The target is a DUF1918 domain-containing protein from Nocardia, and the binder is a minibinder of 90 residues.

Target sequence: MPSRRSAKNSLSDSDIRQLAAAVDAGRSPTVWFTADAVGIEEGRSGKVVAVADPGEPDFLHVRPAGSGDTLAFSPTELTLTRPRRNPPRASR

Starting binder, the first working design: SGREARELAEESGRDLRRLAAAGASDEEMKRVHREYLERFLAIFRESGLPEKQIEKFRKKMLDLVARIPRLRPFAHMLAVRMYKMNFANQ

Modelled complex:
Amino acid sequence: MPSRRSAKNSLSDSDIRQLAAAVDAGRSPTVWFTADAVGIEEGRSGKVVAVADPGEPDFLHVRPAGSGDTLAFSPTELTLTRPRRNPPRASR
Amino acid sequence: SGREARELAEESGRDLRRLAAAGASDEEMKRVHREYLERFLAIFRESGLPEKQIEKFRKKMLDLVARIPRLRPFAHMLAVRMYKMNFANQ
Repeated sequence: MPSRRSAKNSLSDSDIRQLAAAVDAGRSPTVWFTADAVGIEEGRSGKVVAVADPGEPDFLHVRPAGSGDTLAFSPTELTLTRPRRNPPRASR
Repeated sequence: SGREARELAEESGRDLRRLAAAGASDEEMKRVHREYLERFLAIFRESGLPEKQIEKFRKKMLDLVARIPRLRPFAHMLAVRMYKMNFANQ
């Protein structure tokens, strides 16, 4: 049986390079906030405006949907995978 | 309030930069960060932010404090994010 991956939603180094290239080309690629995002709800979208120095922890500059502000986020707070909108039904 | 959170974020950024420029020890910088953290948490709780968001903020701030020499400026920016996302329309 293949081993279970614990978490795969955050941005990889390859994803970050892809985002930086898109921004350099004049685009604002869409990302989504993960459950690890601080101060913003999981599943909200945003546009990547800039990719700053990767030596800083929050180097991805994103404008969240419905916001006029560009804010800094870490790779673990973002994903390229659009999240499902169905809340889990775990009633018992 | 959001004004209180914004003013505290500005105050903490100035204070921590001043202490770093003055050569404050890592231990002093950590103590000052933790004092500011408690003040942020009080403002966020009094403002009615969801407890899950406050706990995520606390955990990320403590992680930044643990890496103080490299990450000092970013504690301020997390507080800016919190007030902009949760208070800026008020």

Every structure and every outcome below comes from a model's computed picture of the interface; none of it was measured at the bench.

## Trial 1: positions 53, 60 and 85

How does a candidate carrying Q53K + K60S + M85Y compare with the working design on predicted binding? It falls behind, so the working design stays as it is.

Two of the three residues replaced have clear jobs. On helix 3, K60 lies against the target's V38 and forms salt bridges with its D58 and E77. On helix 4, M85 nestles against the target's I40, P64 and L71. Q53 only grazes G39. The model finds no reliable placement for the candidate, so its new contacts can't be read. One plausible factor is that serine, short and uncharged, can't replace K60's salt bridges.

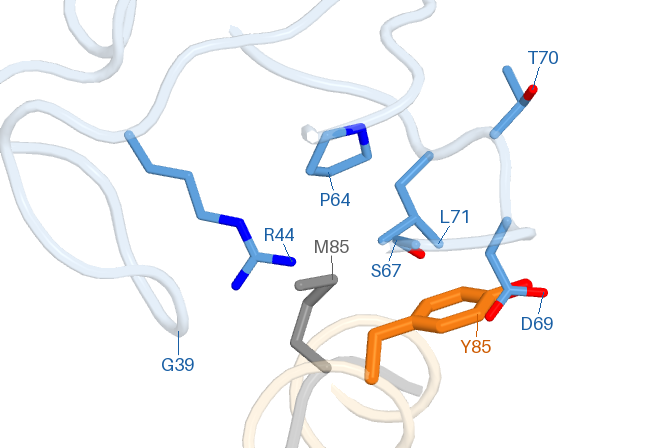
M85Y with the old side chain in gray, the new one in orange and target residues G39, R44, P64, S67, D69, T70 and L71 in blue, the variant laid onto the earlier design's pose. Each close-up shows one of several predicted models, with close polar atoms joined by dashes; a bond that most other predictions lack is treated as absent in the text.

## Trial 2: positions 60, 70 and 84

Suppose you're deciding whether to order K60Y + R70Q + K84I. Would you expect it to bind better or worse than the working design? Worse, by the prediction, and the working design is kept.

Two lysines disappear here. K60 pairs with the target's D58 and E77, while K84, on helix 4, packs against D69 and forms a salt bridge with it. R70 has no steady contact to lose. Tyrosine and isoleucine carry no positive charge, so the loss of pairing with three acidic target residues probably hurts. The model doesn't settle on a docked arrangement that would show what Y60 or I84 does instead.

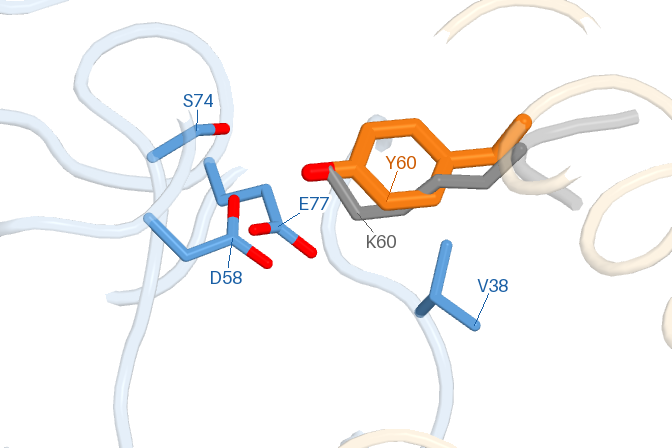
K60Y, laid onto the earlier design's pose, near target residues V38, D58, S74 and E77.

## Trial 3: positions 60, 70 and 71

What binding outcome would you expect from K60Q + R70L + L71M? Probably diminished binding, as predicted; the working design carries on unchanged.

Glutamine is closer to lysine in size than serine is, and it is still polar. But it is neutral, so it can't form the salt bridges K60 makes with the target's D58 and E77, which is a likely part of the loss. R70 and L71, both on helix 4, have no steady target contact in the working design, so the interface offers no direct reason for either to matter. Again the predicted placement is too uncertain to reveal new contacts.

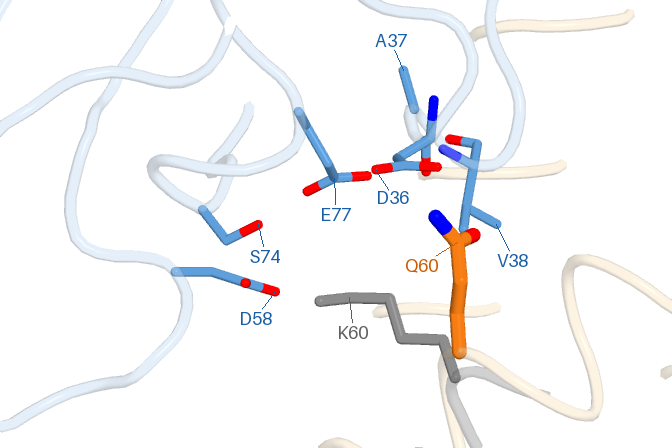
K60Q, laid onto the earlier design's pose, with target residues D36, A37, V38, D58, S74 and E77.

## Trial 4: positions 7, 9 and 84

How would you characterise the effect of E7R + A9L + K84L? Impaired binding, according to the model, so nothing is carried forward.

E7 and A9 sit on helix 1, away from any steady contact with the target. K84 is the one residue of the three at the interface, where it packs on D69 and pairs with its negative charge. Leucine offers bulk but no charge, so losing that pairing may contribute. Because the mutations arrive together and the model gives no dependable pose, the share owed to each stays open.

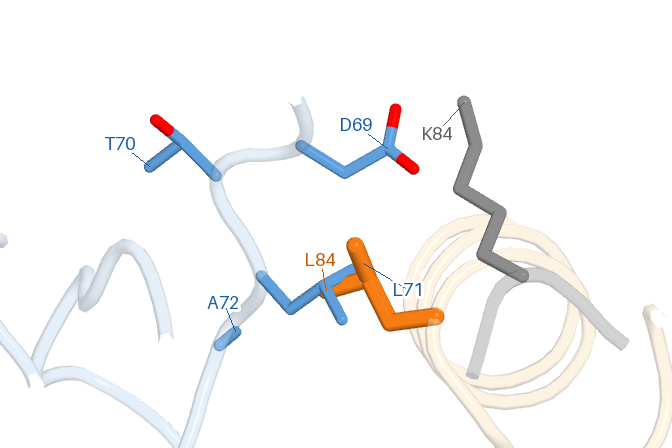
K84L, laid onto the earlier design's pose, beside target residues D69, T70, L71 and A72.

## Trial 5: positions 13, 40 and 86

What does G13A + F40L + N86L do to the binder's hold on the target? The prediction is weaker binding, and the working design remains in place.

G13 and F40 lie on helices 1 and 2 with no steady target contact. N86, near the end of helix 4, uses its side chain to hydrogen-bond to the backbone of the target's G39. Leucine's side chain is purely hydrocarbon and can't make such a bond, which could account for some of the drop. What L86 touches instead isn't resolved.

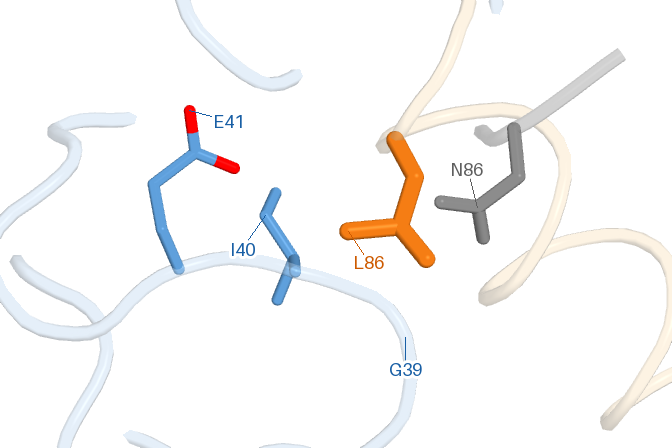
N86L, laid onto the earlier design's pose, near target residues G39, I40 and E41.

## Trial 6: positions 53, 60 and 64

Would Q53N + K60L + L64M pull ahead of the working design or trail it? It trails in the prediction, and the working design is retained.

All three positions are on helix 3. Q53 and L64 make only marginal contact, with the target's G39 and P57 respectively. K60 does more, covering V38 and pairing with D58 and E77. Leucine might still cover V38, but it leaves both acidic residues without their partner, a reasonable suspect for the loss. No trustworthy pose is available to test that idea.

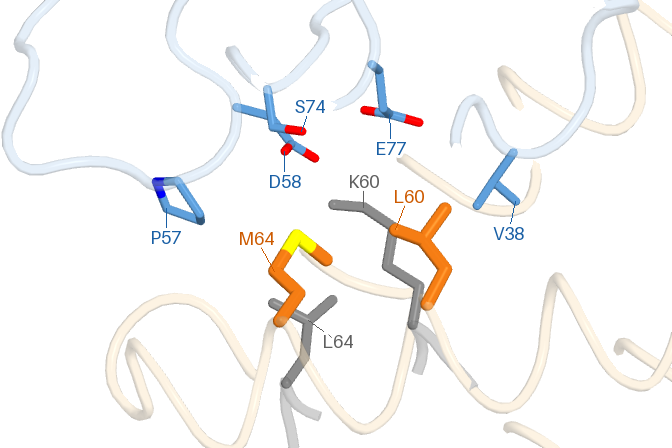
K60L and L64M, laid onto the earlier design's pose, with target residues V38, P57, D58, S74 and E77.

## Trial 7: positions 53, 56 and 74

If Q53I + K56Y + F74K were on your order list, would you expect better or worse binding? Worse, on the model's account, so the order of merit doesn't change.

F74, on helix 4, packs on the target's P57. Lysine puts a charged group where a nonpolar ring met a nonpolar proline, which probably suits that spot poorly. K56Y also alters a contact: K56's side chain hydrogen-bonds to the backbone of A35. Q53 has only a faint touch on G39. The candidate's own contacts remain undefined.

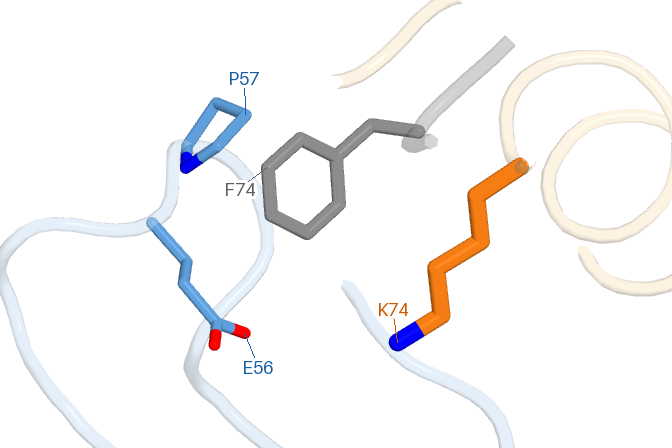
F74K, laid onto the earlier design's pose, beside target residues E56 and P57.

## Trial 8: positions 56, 70 and 88

What is the likely result of K56H + R70E + A88I? The model predicts weaker binding, and the working design stands.

K56 is the only one of these with a steady target contact, its side-chain hydrogen bond to the backbone of A35. Histidine can hydrogen-bond too, but it is shorter than lysine, so it may not reach the same partner. R70, on helix 4, and A88, in the loop after it, have no steady contact. The computed complex is too uncertain to show whether H56 finds A35.

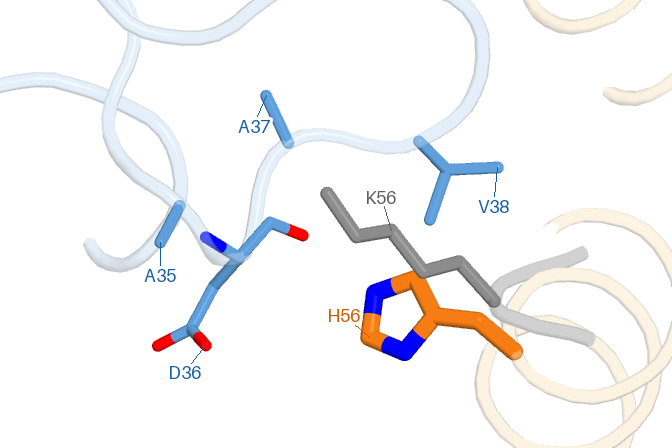
K56H, laid onto the earlier design's pose, near target residues A35, D36, A37 and V38.

## Trial 9: positions 53, 57 and 88

How would you describe Q53S + F57W + A88P? As a predicted loss of binding; the working design is unchanged.

F57, on helix 3, packs on the target's V38. Tryptophan is also aromatic and largely nonpolar, so a simple loss of greasy character doesn't explain the result. Its greater size may be awkward here, though that is only a guess. Q53 barely meets G39, and A88 meets nothing steadily. With no settled pose, the contacts leave the cause unclear.

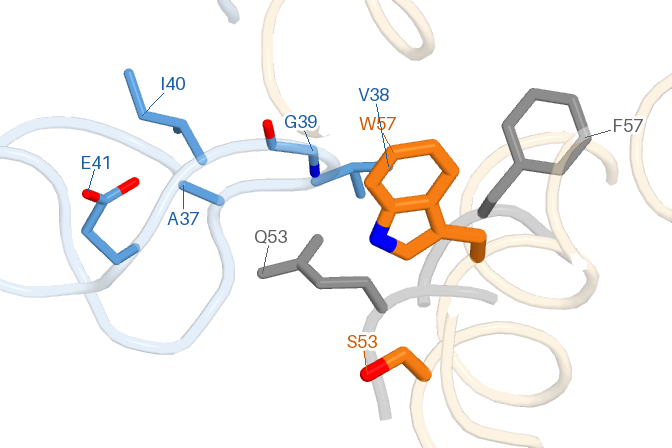
F57W and Q53S, laid onto the earlier design's pose, with target residues A37, V38, G39, I40 and E41.

## Trial 10: positions 53, 57 and 84

What consequence does Q53N + F57Y + K84T have for binding? It becomes weaker in the prediction, so these mutations are set aside.

Tyrosine keeps the aromatic ring that F57 lays against V38 but adds a polar hydroxyl. K84T makes the larger chemical change: threonine is short and neutral, so it can't keep the salt bridge to the target's D69. That is a likely contributor, though the trial doesn't separate it from the other two mutations. The model's placement is again unreliable.

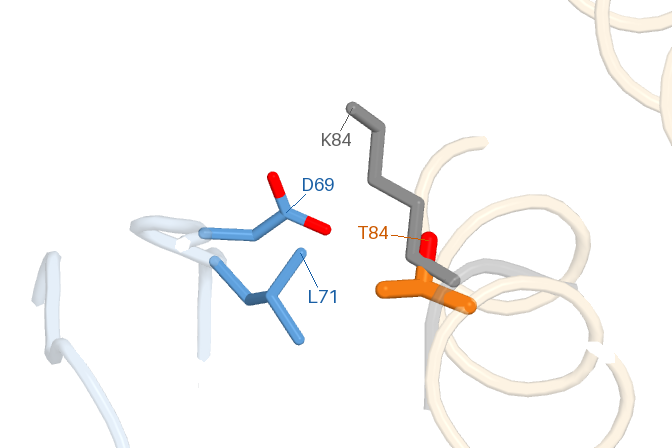
K84T with target residues D69 and L71.

## Trial 11: positions 60, 71 and 81

Does K60R + L71Y + R81H move past the working design? No, it is predicted to bind less well, and the working design holds its place.

K60R preserves the positive charge, so charge alone doesn't settle what position 60 needs. R81, on helix 4, is the busiest residue here: it hydrogen-bonds to the backbone of the target's V38 and A72, forms salt bridges with D58 and E77, and packs on L71 and F73. Histidine is smaller and usually mostly neutral, so it probably can't cover all of that. L71 of the binder has no steady contact, and the new pose is unresolved.

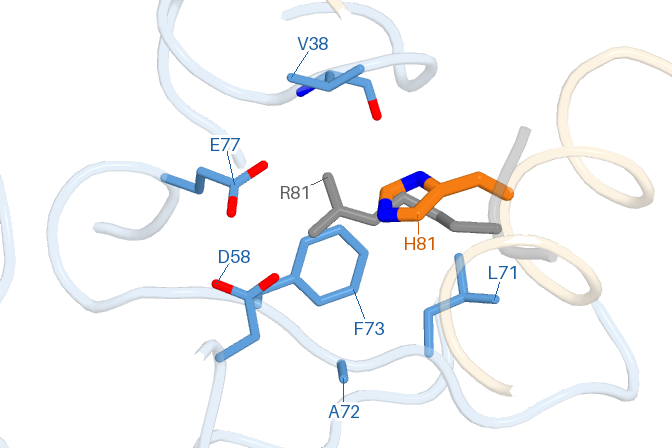
R81H with target residues V38, D58, L71, A72, F73 and E77.

## Trial 12: positions 25, 72 and 86

Would you order S25G + R72F + N86Q expecting stronger or weaker binding than the working design? Stronger, and by a large margin in the prediction. All three mutations are carried forward into a new working design.

The visible change at the interface is at position 86. Q86 keeps the side-chain hydrogen bond to the backbone of G39 and also packs on that residue, perhaps because glutamine is slightly longer than asparagine. S25, in a loop, and R72, on helix 4, have no steady target contact before or after. F57's packing on V38 actually fades, so the contacts don't fully explain the gain, and no single mutation can claim it.

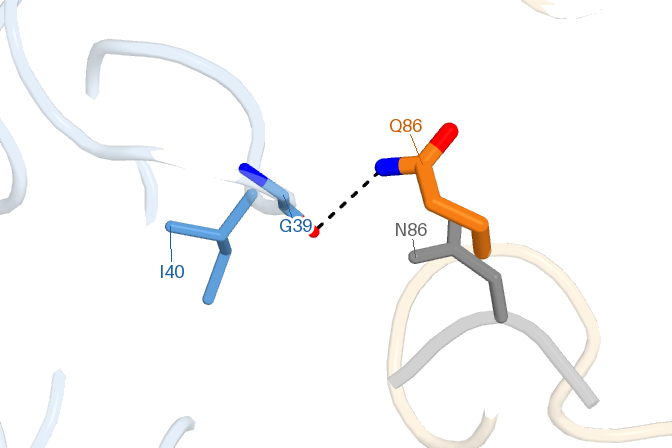
N86Q beside target residues G39 and I40.

## Trial 13: positions 53, 71 and 78

What would you expect from Q53E + L71G + L78Y, made on the new working design? Much weaker binding, by the prediction, so that design is kept.

Here the contacts can be read. E53 keeps Q53's hydrogen bond to the backbone of G39. Y78 still packs on V38 and adds packing and a hydrogen bond to D58. F57 regains V38, and K60 gains a hydrogen bond to S74. On the other side, G71 drops L71's packing on P57, R81 loses its bond to the V38 backbone, and Q86 loses G39 entirely. Glycine has no side chain to cover P57, which may be part of the cost.

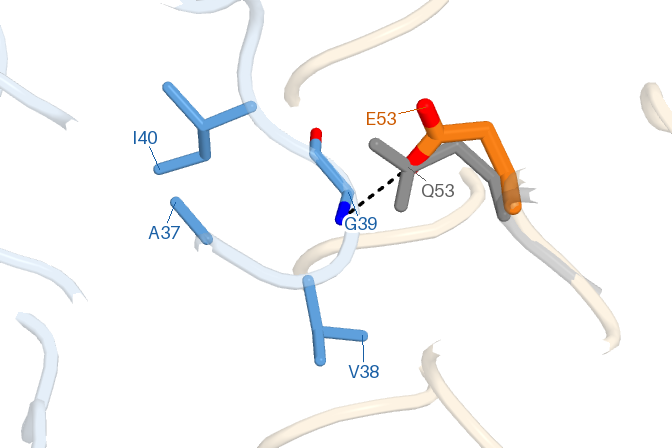
Q53E with target residues A37, V38, G39 and I40.

## Trial 14: positions 64, 81 and 82

How would you characterise L64A + R81D + M82L? Severely impaired binding, in the model's view; the working design is untouched.

R81 pairs with the target's D58 and E77, and R81D reverses its charge. Negative facing negative should repel, a strong candidate for the damage. L64 also packs on P57, and alanine is smaller; M82 lightly meets V38 and G39. The binder's new placement can't be pinned down.

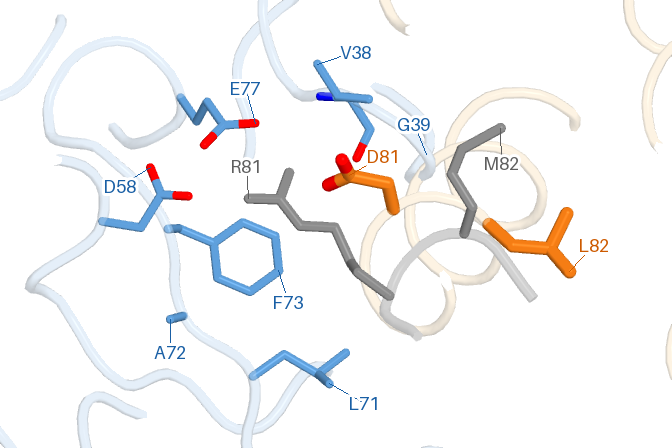
R81D and M82L, laid onto the earlier design's pose, near target residues V38, G39, D58, L71, A72, F73 and E77.

## Trial 15: positions 56, 57 and 67

What happens to binding with K56I + F57N + R67E? It is predicted to become much weaker, and none of the three is adopted.

K56 now packs on V38 as well as hydrogen-bonding to the backbone of A35. Isoleucine's side chain can't hydrogen-bond, so that link is probably lost. F57 and R67 have only slight contact in this working design, with V38 and P57. The model offers no firm pose for the replacements.

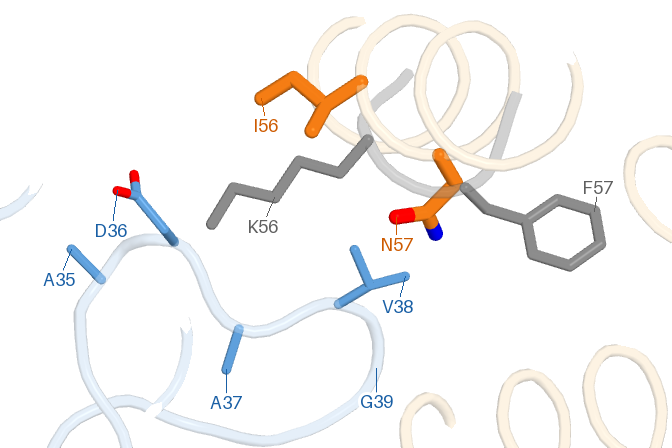
K56I and F57N, laid onto the earlier design's pose, with target residues A35, D36, A37, V38 and G39.

## Trial 16: positions 53, 71 and 74

Where does Q53W + L71W + F74H land against the working design? Behind it, by the prediction, so the working design continues.

The large W71 packs on both E56 and P57, where L71 reached only P57, and K60 gains a hydrogen bond to S74 and a salt bridge with E77. Against that, W53 loses Q53's hydrogen bond to the G39 backbone, Q86 stops packing on G39, and H74 scarcely meets P57 where F74 packed on E56 and P57. Histidine is smaller and more polar than phenylalanine, which may explain the thinner contact.

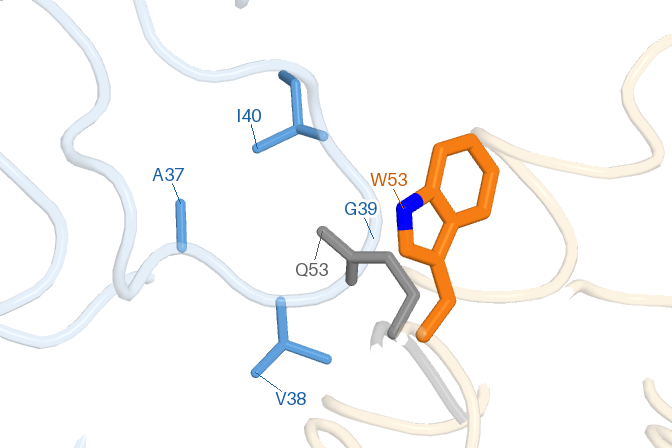
Q53W near target residues A37, V38, G39 and I40.

## Trial 17: positions 56, 81 and 84

Should you expect K56R + R81P + K84A to bind better or worse than the working design? Far worse, the model suggests, and the working design survives intact.

R81P removes the arginine that pairs with D58 and E77, and proline tends to disrupt helices such as helix 4, where it sits. K84A also removes the charge facing D69. Either could contribute heavily. K56R keeps a positive charge, yet its effect can't be separated from the rest, and no stable arrangement emerges.

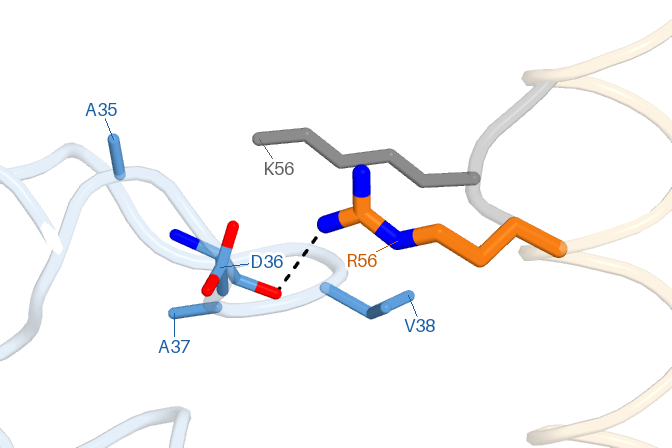
K56R with target residues A35, D36, A37 and V38.

## Trial 18: positions 9, 16 and 68

What is the expected outcome of A9L + L16F + I68G? Much improved binding, by the prediction, and all three mutations join the working design.

None of them has steady contact with the target, before or after. Positions 9 and 16 are on helix 1, and 68 is in a loop. F57 regains its packing on V38, but K56 loses its packing there, R81 loses its salt bridge with D58, and Q86 no longer packs on G39. The contacts don't account for so large a gain. An effect on the binder's own fold is possible, but unproven. A9L also appeared in Trial 4's weaker candidate, so its company matters.

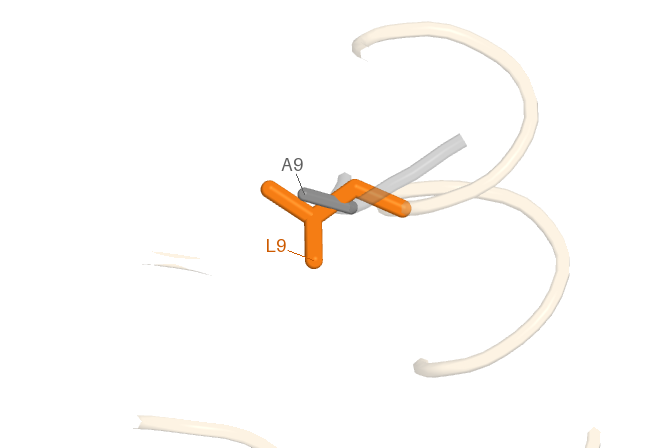
A9L in close-up, with no target residue near enough to be drawn.

## The final design

The last working design is the overall best, predicted to bind far better than the start. It carries A9L, L16F, S25G, I68G, R72F and N86Q.

Final binder sequence: SGREARELLEESGRDFRRLAAAGAGDEEMKRVHREYLERFLAIFRESGLPEKQIEKFRKKMLDLVARGPRLFPFAHMLAVRMYKMQFANQ

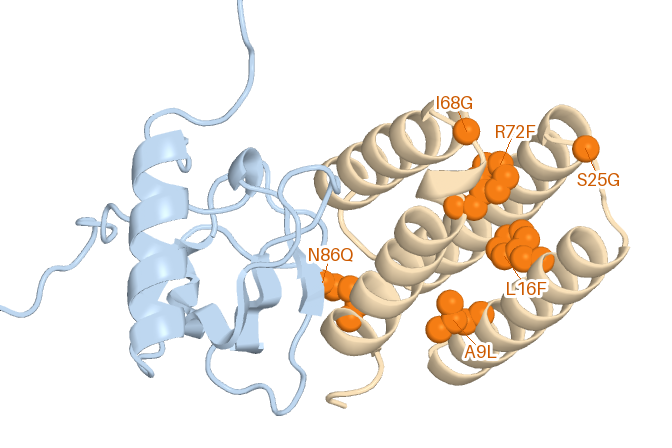
The whole final complex, with the target in pale blue, the binder in pale orange and the side chains that differ from the start as orange spheres.

## What this target wants from a binder

The predictions favor positive charge facing the target's acidic residues. K60 and R81 serve D58 and E77, though in the final design R81 pairs only with E77; K84 serves D69. Every replacement tried at these positions came in a weaker candidate. Even K60R did, so lysine looks the safer choice at 60, though R81H came with it. Avoid neutral residues at 84 and, above all, a negative charge or proline at 81.

Around P57, nonpolar side chains are favored: L64, L71 and F74. Lysine or histidine at 74 and glycine at 71 all sat in losing combinations. F57, L78 and M82 cover V38, while M85 fills the patch formed by I40, P64 and L71. Keeping these residues is the cautious choice, since their replacements were never tested alone.

Side chains that hydrogen-bond to the target's backbone matter too. K56 reaches A35 and, in the final design, A37; no substitute tried there came out ahead. At 86, glutamine fits the best prediction, while leucine, which can't make the bond to G39, is a poor bet. Q53 packs on G39 in the final design, and none of its replacements helped.

Finally, look beyond the contacts. Five of the six mutations carried forward never steadily touch the target, yet they belong to the two groups with large predicted gains. Which of them matter, and whether the design truly binds, remains unknown.